The target is an SCP2 domain-containing protein from Patulibacter.

Target sequence: MPEPFRSPEELREVIDRLLAAMLRDELLIPRFAHYRVSHELRVTDTDQVLQARSLPPGSAVSGEWHWPETREQRWPVAVRFAMSADVMNRYLHGREPLVLAVARRRIRVSGDVKAALGIIPLRERTTELYEQLVATDYPHLAL

Starting minibinder: DDDDDEIRVELDILERIQEILFALLLRLRESGDDGNEATLDRVEGALERTEERIKALKEELRRRRRR

Modelled complex:
Amino acid sequence: MPEPFRSPEELREVIDRLLAAMLRDELLIPRFAHYRVSHELRVTDTDQVLQARSLPPGSAVSGEWHWPETREQRWPVAVRFAMSADVMNRYLHGREPLVLAVARRRIRVSGDVKAALGIIPLRERTTELYEQLVATDYPHLAL
Amino acid sequence: DDDDDEIRVELDILERIQEILFALLLRLRESGDDGNEATLDRVEGALERTEERIKALKEELRRRRRR
Repeated sequence: MPEPFRSPEELREVIDRLLAAMLRDELLIPRFAHYRVSHELRVTDTDQVLQARSLPPGSAVSGEWHWPETREQRWPVAVRFAMSADVMNRYLHGREPLVLAVARRRIRVSGDVKAALGIIPLRERTTELYEQLVATDYPHLAL
Repeated sequence: DDDDDEIRVELDILERIQEILFALLLRLRESGDDGNEATLDRVEGALERTEERIKALKEELRRRRRR
């Protein structure tokens, strides 16, 4: 169903592990603070919704995320992305550059343009962490 | 390396151009104006060329570091 992920549960597990790694990463921690992450991602295959945001400077952790199941559980966000599970895997591998994916309508974006651009500086390190995770524990997601 | 510095300057310029074009793309699509179709085509093409050039320059920097 959410190919190449084996299930909606695996997709969530992989993304949870990626975000946990990102929030511990020495290169990404200051970028969360600087770019003030505030975004939502909807996986169009499964309608799973992920929301992630930076926490204020001085917080014990630099950011947080959750998977709301109802509209009432959702945070306000600056920008929303929508993409298929396949496009998400390609994007995380660095095989689907954000700007081109949006231009080609493979990723839908709405909201604050500046917030949308703020994801670009995070991408290179995020891809490194994702590919390490996939190579180690999820070889069926490798490209 | 001084040659690497020239590549990094070009990359900085290209990334700024990409940001401007991406912002323009999003504004044009939000407007929904049918009169924007030719401009949208030009902006989409410019984004594609800019991304290709950025990719090529990043690959060149990686190649030089392996020397």

All structures and outcomes here are computed rather than measured, so read every effect on binding as a prediction.

Round 1 brings L26M and G35E, and the binder is now predicted to bind more readily than the starting design. In its first helix, L26 touches only the target's V113, while the longer, flexible methionine also reaches V109, S110 and A116. E35, in the second helix, makes no lasting contact. Methionine is the likelier contributor, though the two are not tested separately. This design becomes the reference, on which the next mutations are made.

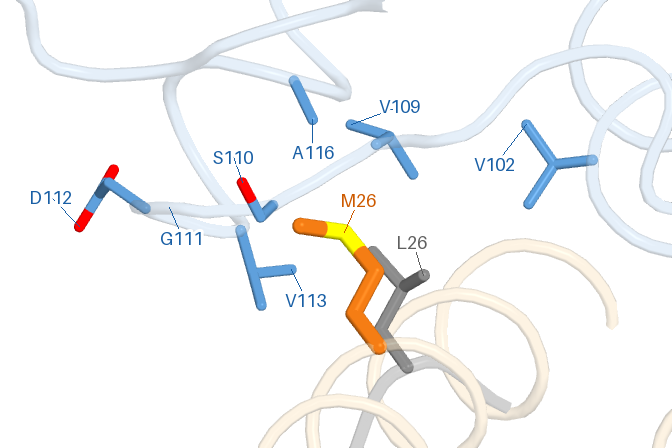
L26M near target V109, S110, V113 and A116, with the old side chain in gray, the new one in orange and target residues in blue. The close-ups each come from a single predicted structure, whose polar contacts are dashed; the text counts only contacts that most of the models share.

Round 2 assesses F22Q with E44D, and predicted binding is far weaker than the reference's. The binder's F22 normally rests against target V99, V102 and L117, while E44 touches target A103 and forms a salt bridge with R105. The variant cannot be placed reliably on the target. Trading an aromatic ring for a polar amide on such a greasy patch is a plausible cause, but shortening the acid may matter too. Both mutations are dropped.

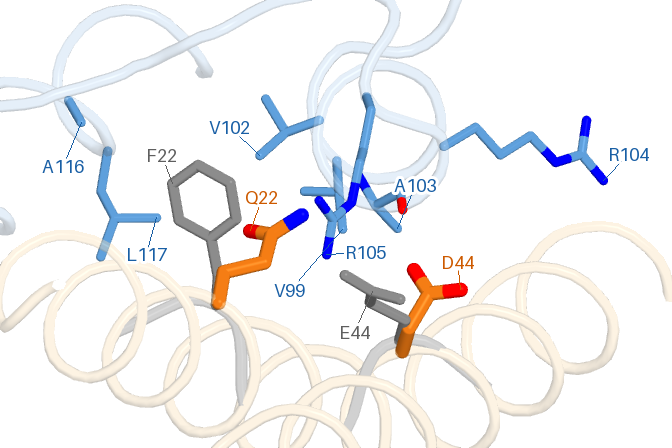
F22Q and E44D laid onto the earlier pose, near target V99, V102, A103, R105 and L117.

For round 3, let's talk about Q18R. It helps predicted binding and is kept. Both side chains lie against target V99 from the first helix, but other contacts change: binder F22 reaches target V109, binder E51 meets V99, and binder E37 pairs with target R105, while binder L25 and M26 lose some packing. The benefit may be indirect.

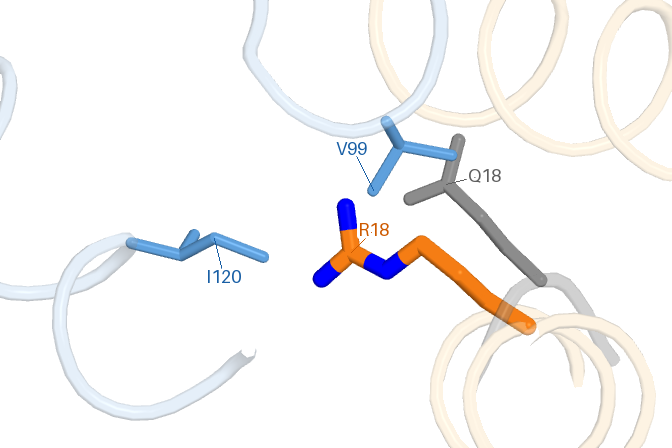
Q18R beside target V99 and I120.

With A23Y in round 4, the binder is expected to bind less readily. The bulky tyrosine finds only target V113, which alanine already touches, and the newly gained contacts of binder F22 and E37 disappear. The ring may disturb the fit without offering anything in return. The reference stands.

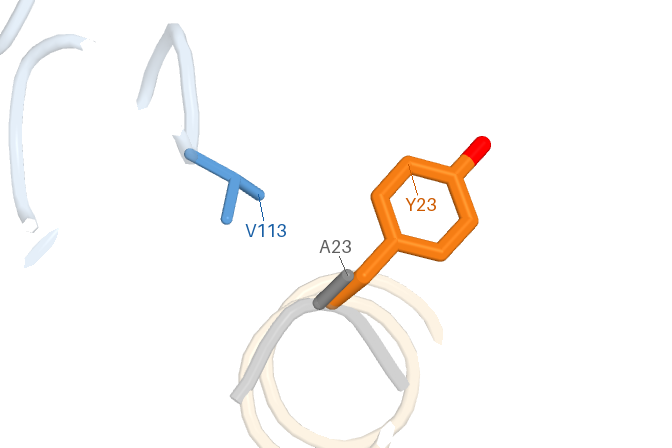
A23Y beside target V113.

Round 5 tests E48K, and the variant is predicted to bind far less strongly than the reference. From the second helix, E48 leans on target L100 and makes a salt bridge with R104. Lysine holds neither, and the bridge from binder E44 to target R105 also goes. A positive charge probably sits poorly opposite these arginines, and E48 stays.

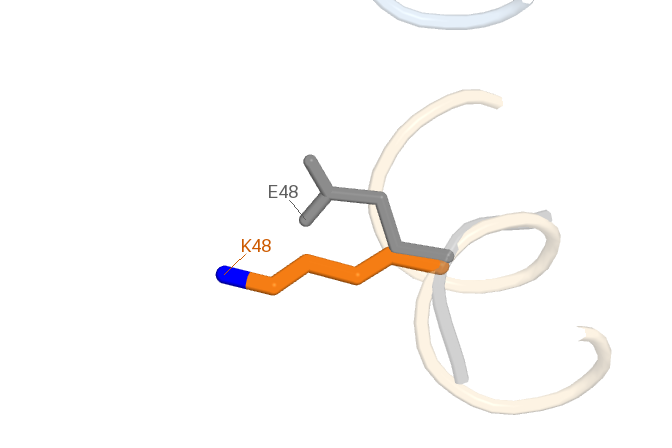
E48K with the old binder laid onto the new pose, and no target residue close enough to draw.

Round 6 turns to E10L and E19D. Together they help modelled binding, and both enter the reference. Binder position 10 has no stable contact either way, and the shorter acid at 19 still touches target L117. Elsewhere, binder L25, R29 and E51 gain packing against target A103, R105 and P97, respectively, while salt bridges from binder E37 and E52 vanish. These mixed changes do not clearly explain the gain.

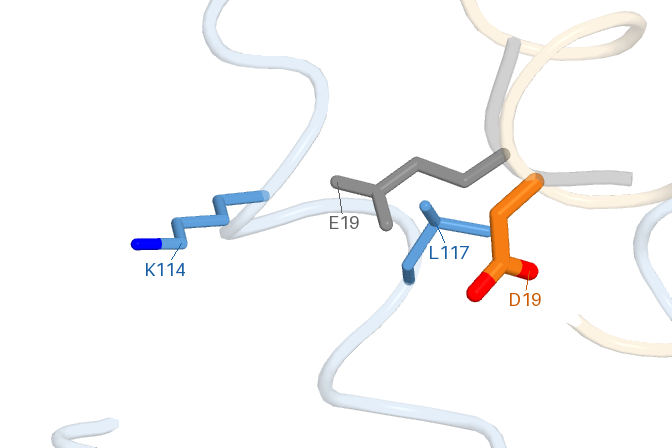
E19D beside target K114 and L117.

Carrying A23E and E48S in round 7, the binder is predicted to bind far less readily. E23 still meets target V113, now putting a charge beside a hydrophobic side chain. S48 only grazes target L100 and R104, and its salt bridge is gone, although binder E52 picks one up with R104. This echoes round 5, but either mutation could be costly, and neither is kept.

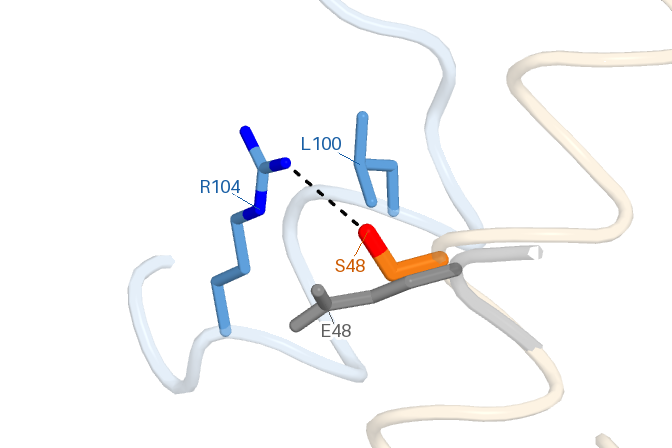
E48S with target L100 and R104.

Round 8 assesses A23L, which is computed to bind more strongly than the reference and replaces it. Where alanine reaches only target V113, leucine also contacts K114 and L117. Compare tyrosine in round 4: size alone is not enough. A branched aliphatic side chain seems to fit among these hydrophobic groups and the lysine's carbon stem.

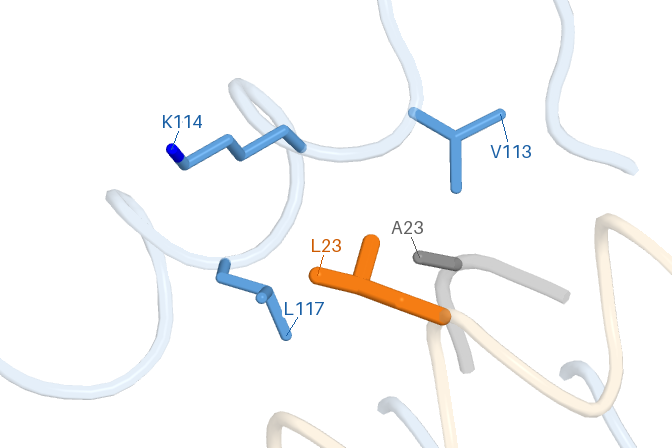
A23L with target V113, K114 and L117.

Consider M26Y in round 9. It hurts predicted binding. In the current reference, methionine spans target V102 and V113, whereas tyrosine retains only V113. A rigid ring presumably follows this surface less well than a flexible chain, and M26 remains.

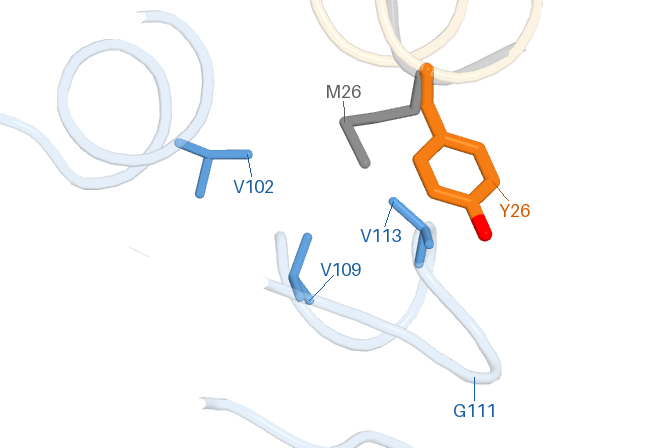
M26Y near target V102, V109, G111 and V113.

Round 10 introduces D19M, and the binder is now expected to bind far less readily. Both residues touch target L117, but binder L23, M26 and L47 lose their respective contacts with target V113, V102 and V99. Methionine may unsettle the surrounding packing. An acid might also suit the nearby target K114, though no salt bridge is seen. D19 stays.

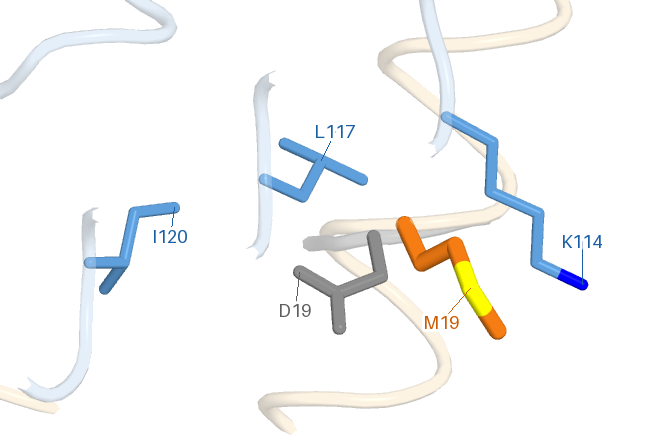
D19M near target K114, L117 and I120.

Round 11 tests F22L with R29L, and modelled binding is far weaker than the reference's. Before the change, F22 covers target V99, V102, V113 and L117, while R29 hydrogen-bonds to the backbone of target V102 and A103. The variant has no dependable bound arrangement. Leucine offers less surface than phenylalanine, and its side chain cannot donate hydrogen bonds, so either loss could be responsible. Both mutations are discarded.

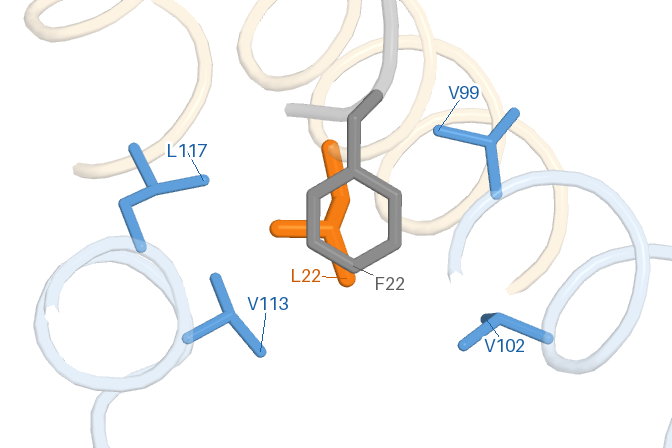
F22L with target V99, V102, V113 and L117.

For round 12, let's look at R29K and K58A. The pair hurts predicted binding and is set aside. K29 preserves the backbone hydrogen bonds but lacks arginine's packing against target A103 and R105. On the second helix, A58 gives up a salt bridge to target E124. Either change, or both, could account for the decline.

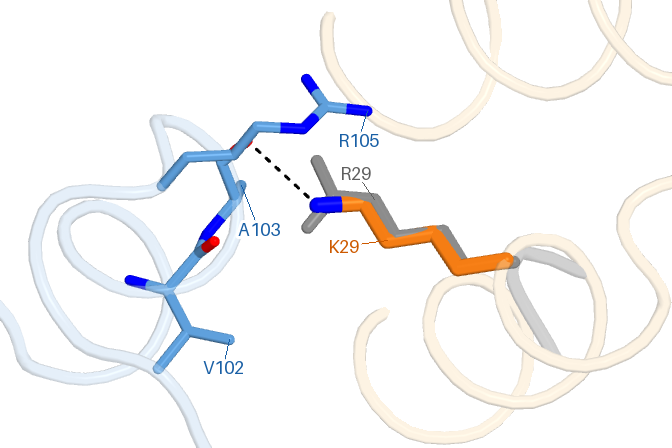
R29K beside target V102, A103 and R105.

Given R18Y and L25I in round 13, the binder is predicted to bind far less readily. R18 touches target V99 and I120; tyrosine keeps I120, leaves V99 and hydrogen-bonds to target R123. I25 adds target V99 to the A103 contact that leucine makes. The whole binder shifts, however, taking F22 off target V102 and V113, and L23 off V113. The new contacts apparently fail to repay that displacement, and the reference is unchanged.

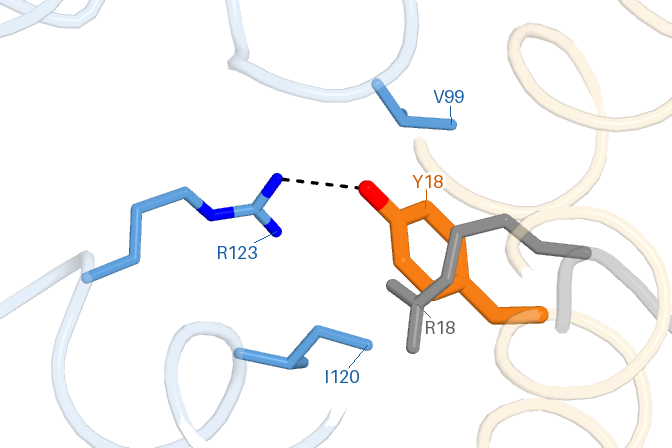
R18Y with target V99, I120 and R123.

Round 14 assesses E44I, and the variant is expected to bind more strongly than the reference. By now E44, on the second helix, has no bridge to target R105 and only brushes A103. Isoleucine settles against that alanine, although binder M26 loses target V102. A hydrophobic group probably suits alanine's methyl better than an acid without a partner on the target. The mutation is kept.

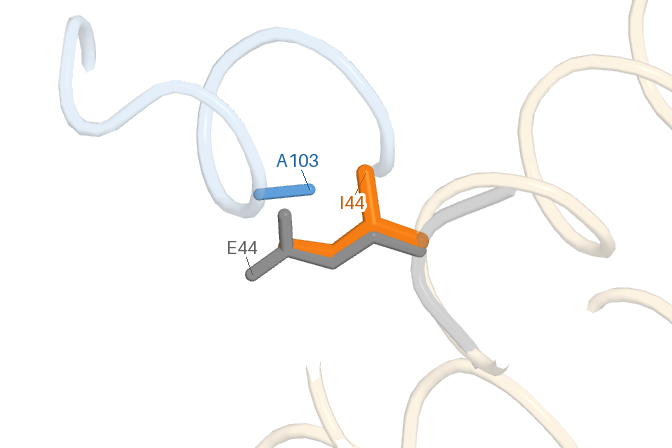
E44I beside target A103.

Take E51Y in round 15. It hurts computed binding. Tyrosine touches the same target residues as this second-helix glutamate, P97, V99 and L100, but binder E48 loses its packing on L100. The ring's bulk may disturb its neighbor, and the mutation is dropped.

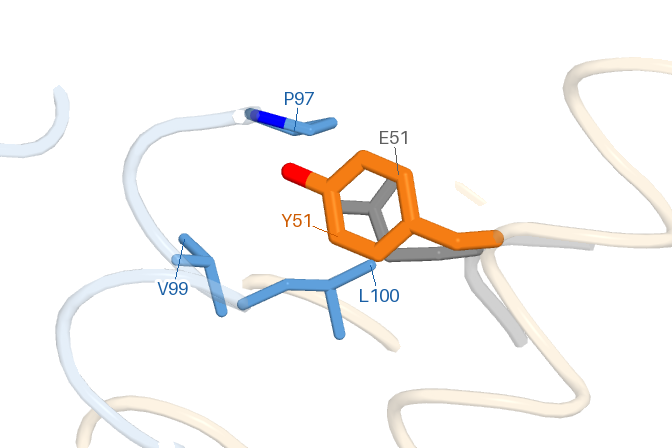
E51Y with target P97, V99 and L100.

With E51D in round 16, the binder is predicted to bind less readily. Aspartate keeps the charge and the contacts with target P97 and L100, but neither it nor binder L47 reaches V99. Together with round 15, this suggests that glutamate's length and slim shape both matter. E51 stays.

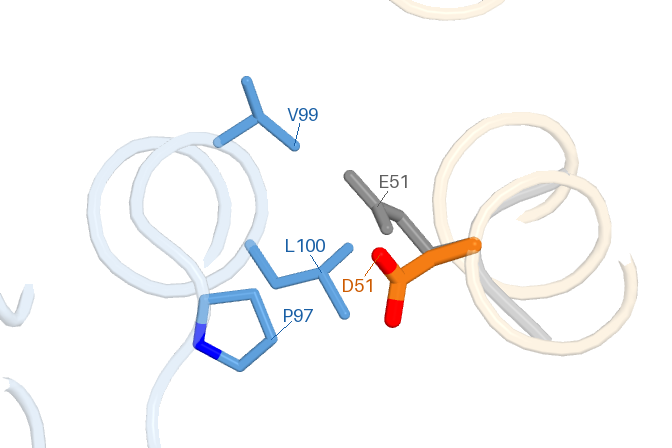
E51D with target P97, V99 and L100.

The best design overall comes from round 14 and carries E10L, Q18R, E19D, A23L, L26M, G35E and E44I. It is predicted to bind far better than the start, and its interface is modelled with confidence.

Final sequence: DDDDDEIRVLLDILERIRDILFLLLMRLRESGDDENEATLDRVIGALERTEERIKALKEELRRRRRR

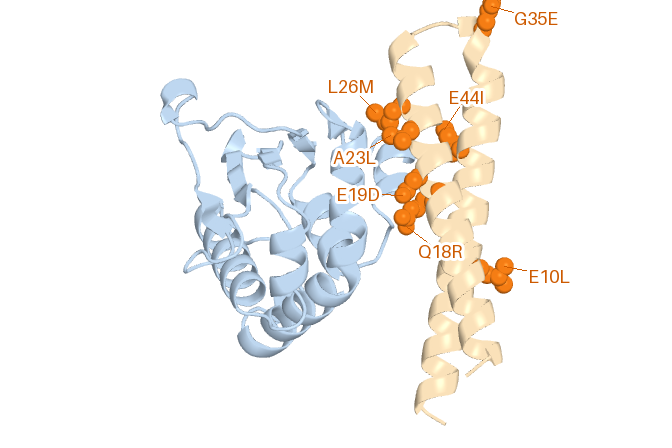
The final complex, with the target in pale blue, the binder in pale orange and side chains that differ from the start as orange spheres.

The predictions favor a binder that covers the target's hydrophobic patch at V99, V102, A103, V113 and L117 with closely fitting side chains. On the first helix, that means aromatic F22 at the center, leucine at 23 and flexible methionine at 26. Around them sit arginine at 18, an acid at 19 and R29, which hydrogen-bonds to the target backbone. Support for F22 and R29 comes from their contacts and from paired mutations, so their individual worth is less certain.

On the second helix, the predictions favor isoleucine at 44 against target A103, glutamate at 48 opposite target R104, and glutamate at 51 along target P97, V99 and L100. Binder L47 adds packing, and K58 and R62 pair with target E124. The changes to avoid are tyrosine at binder positions 23, 26 or 51, methionine at 19, a positive charge at 48, a shorter acid at 51, and combinations that remove or displace F22.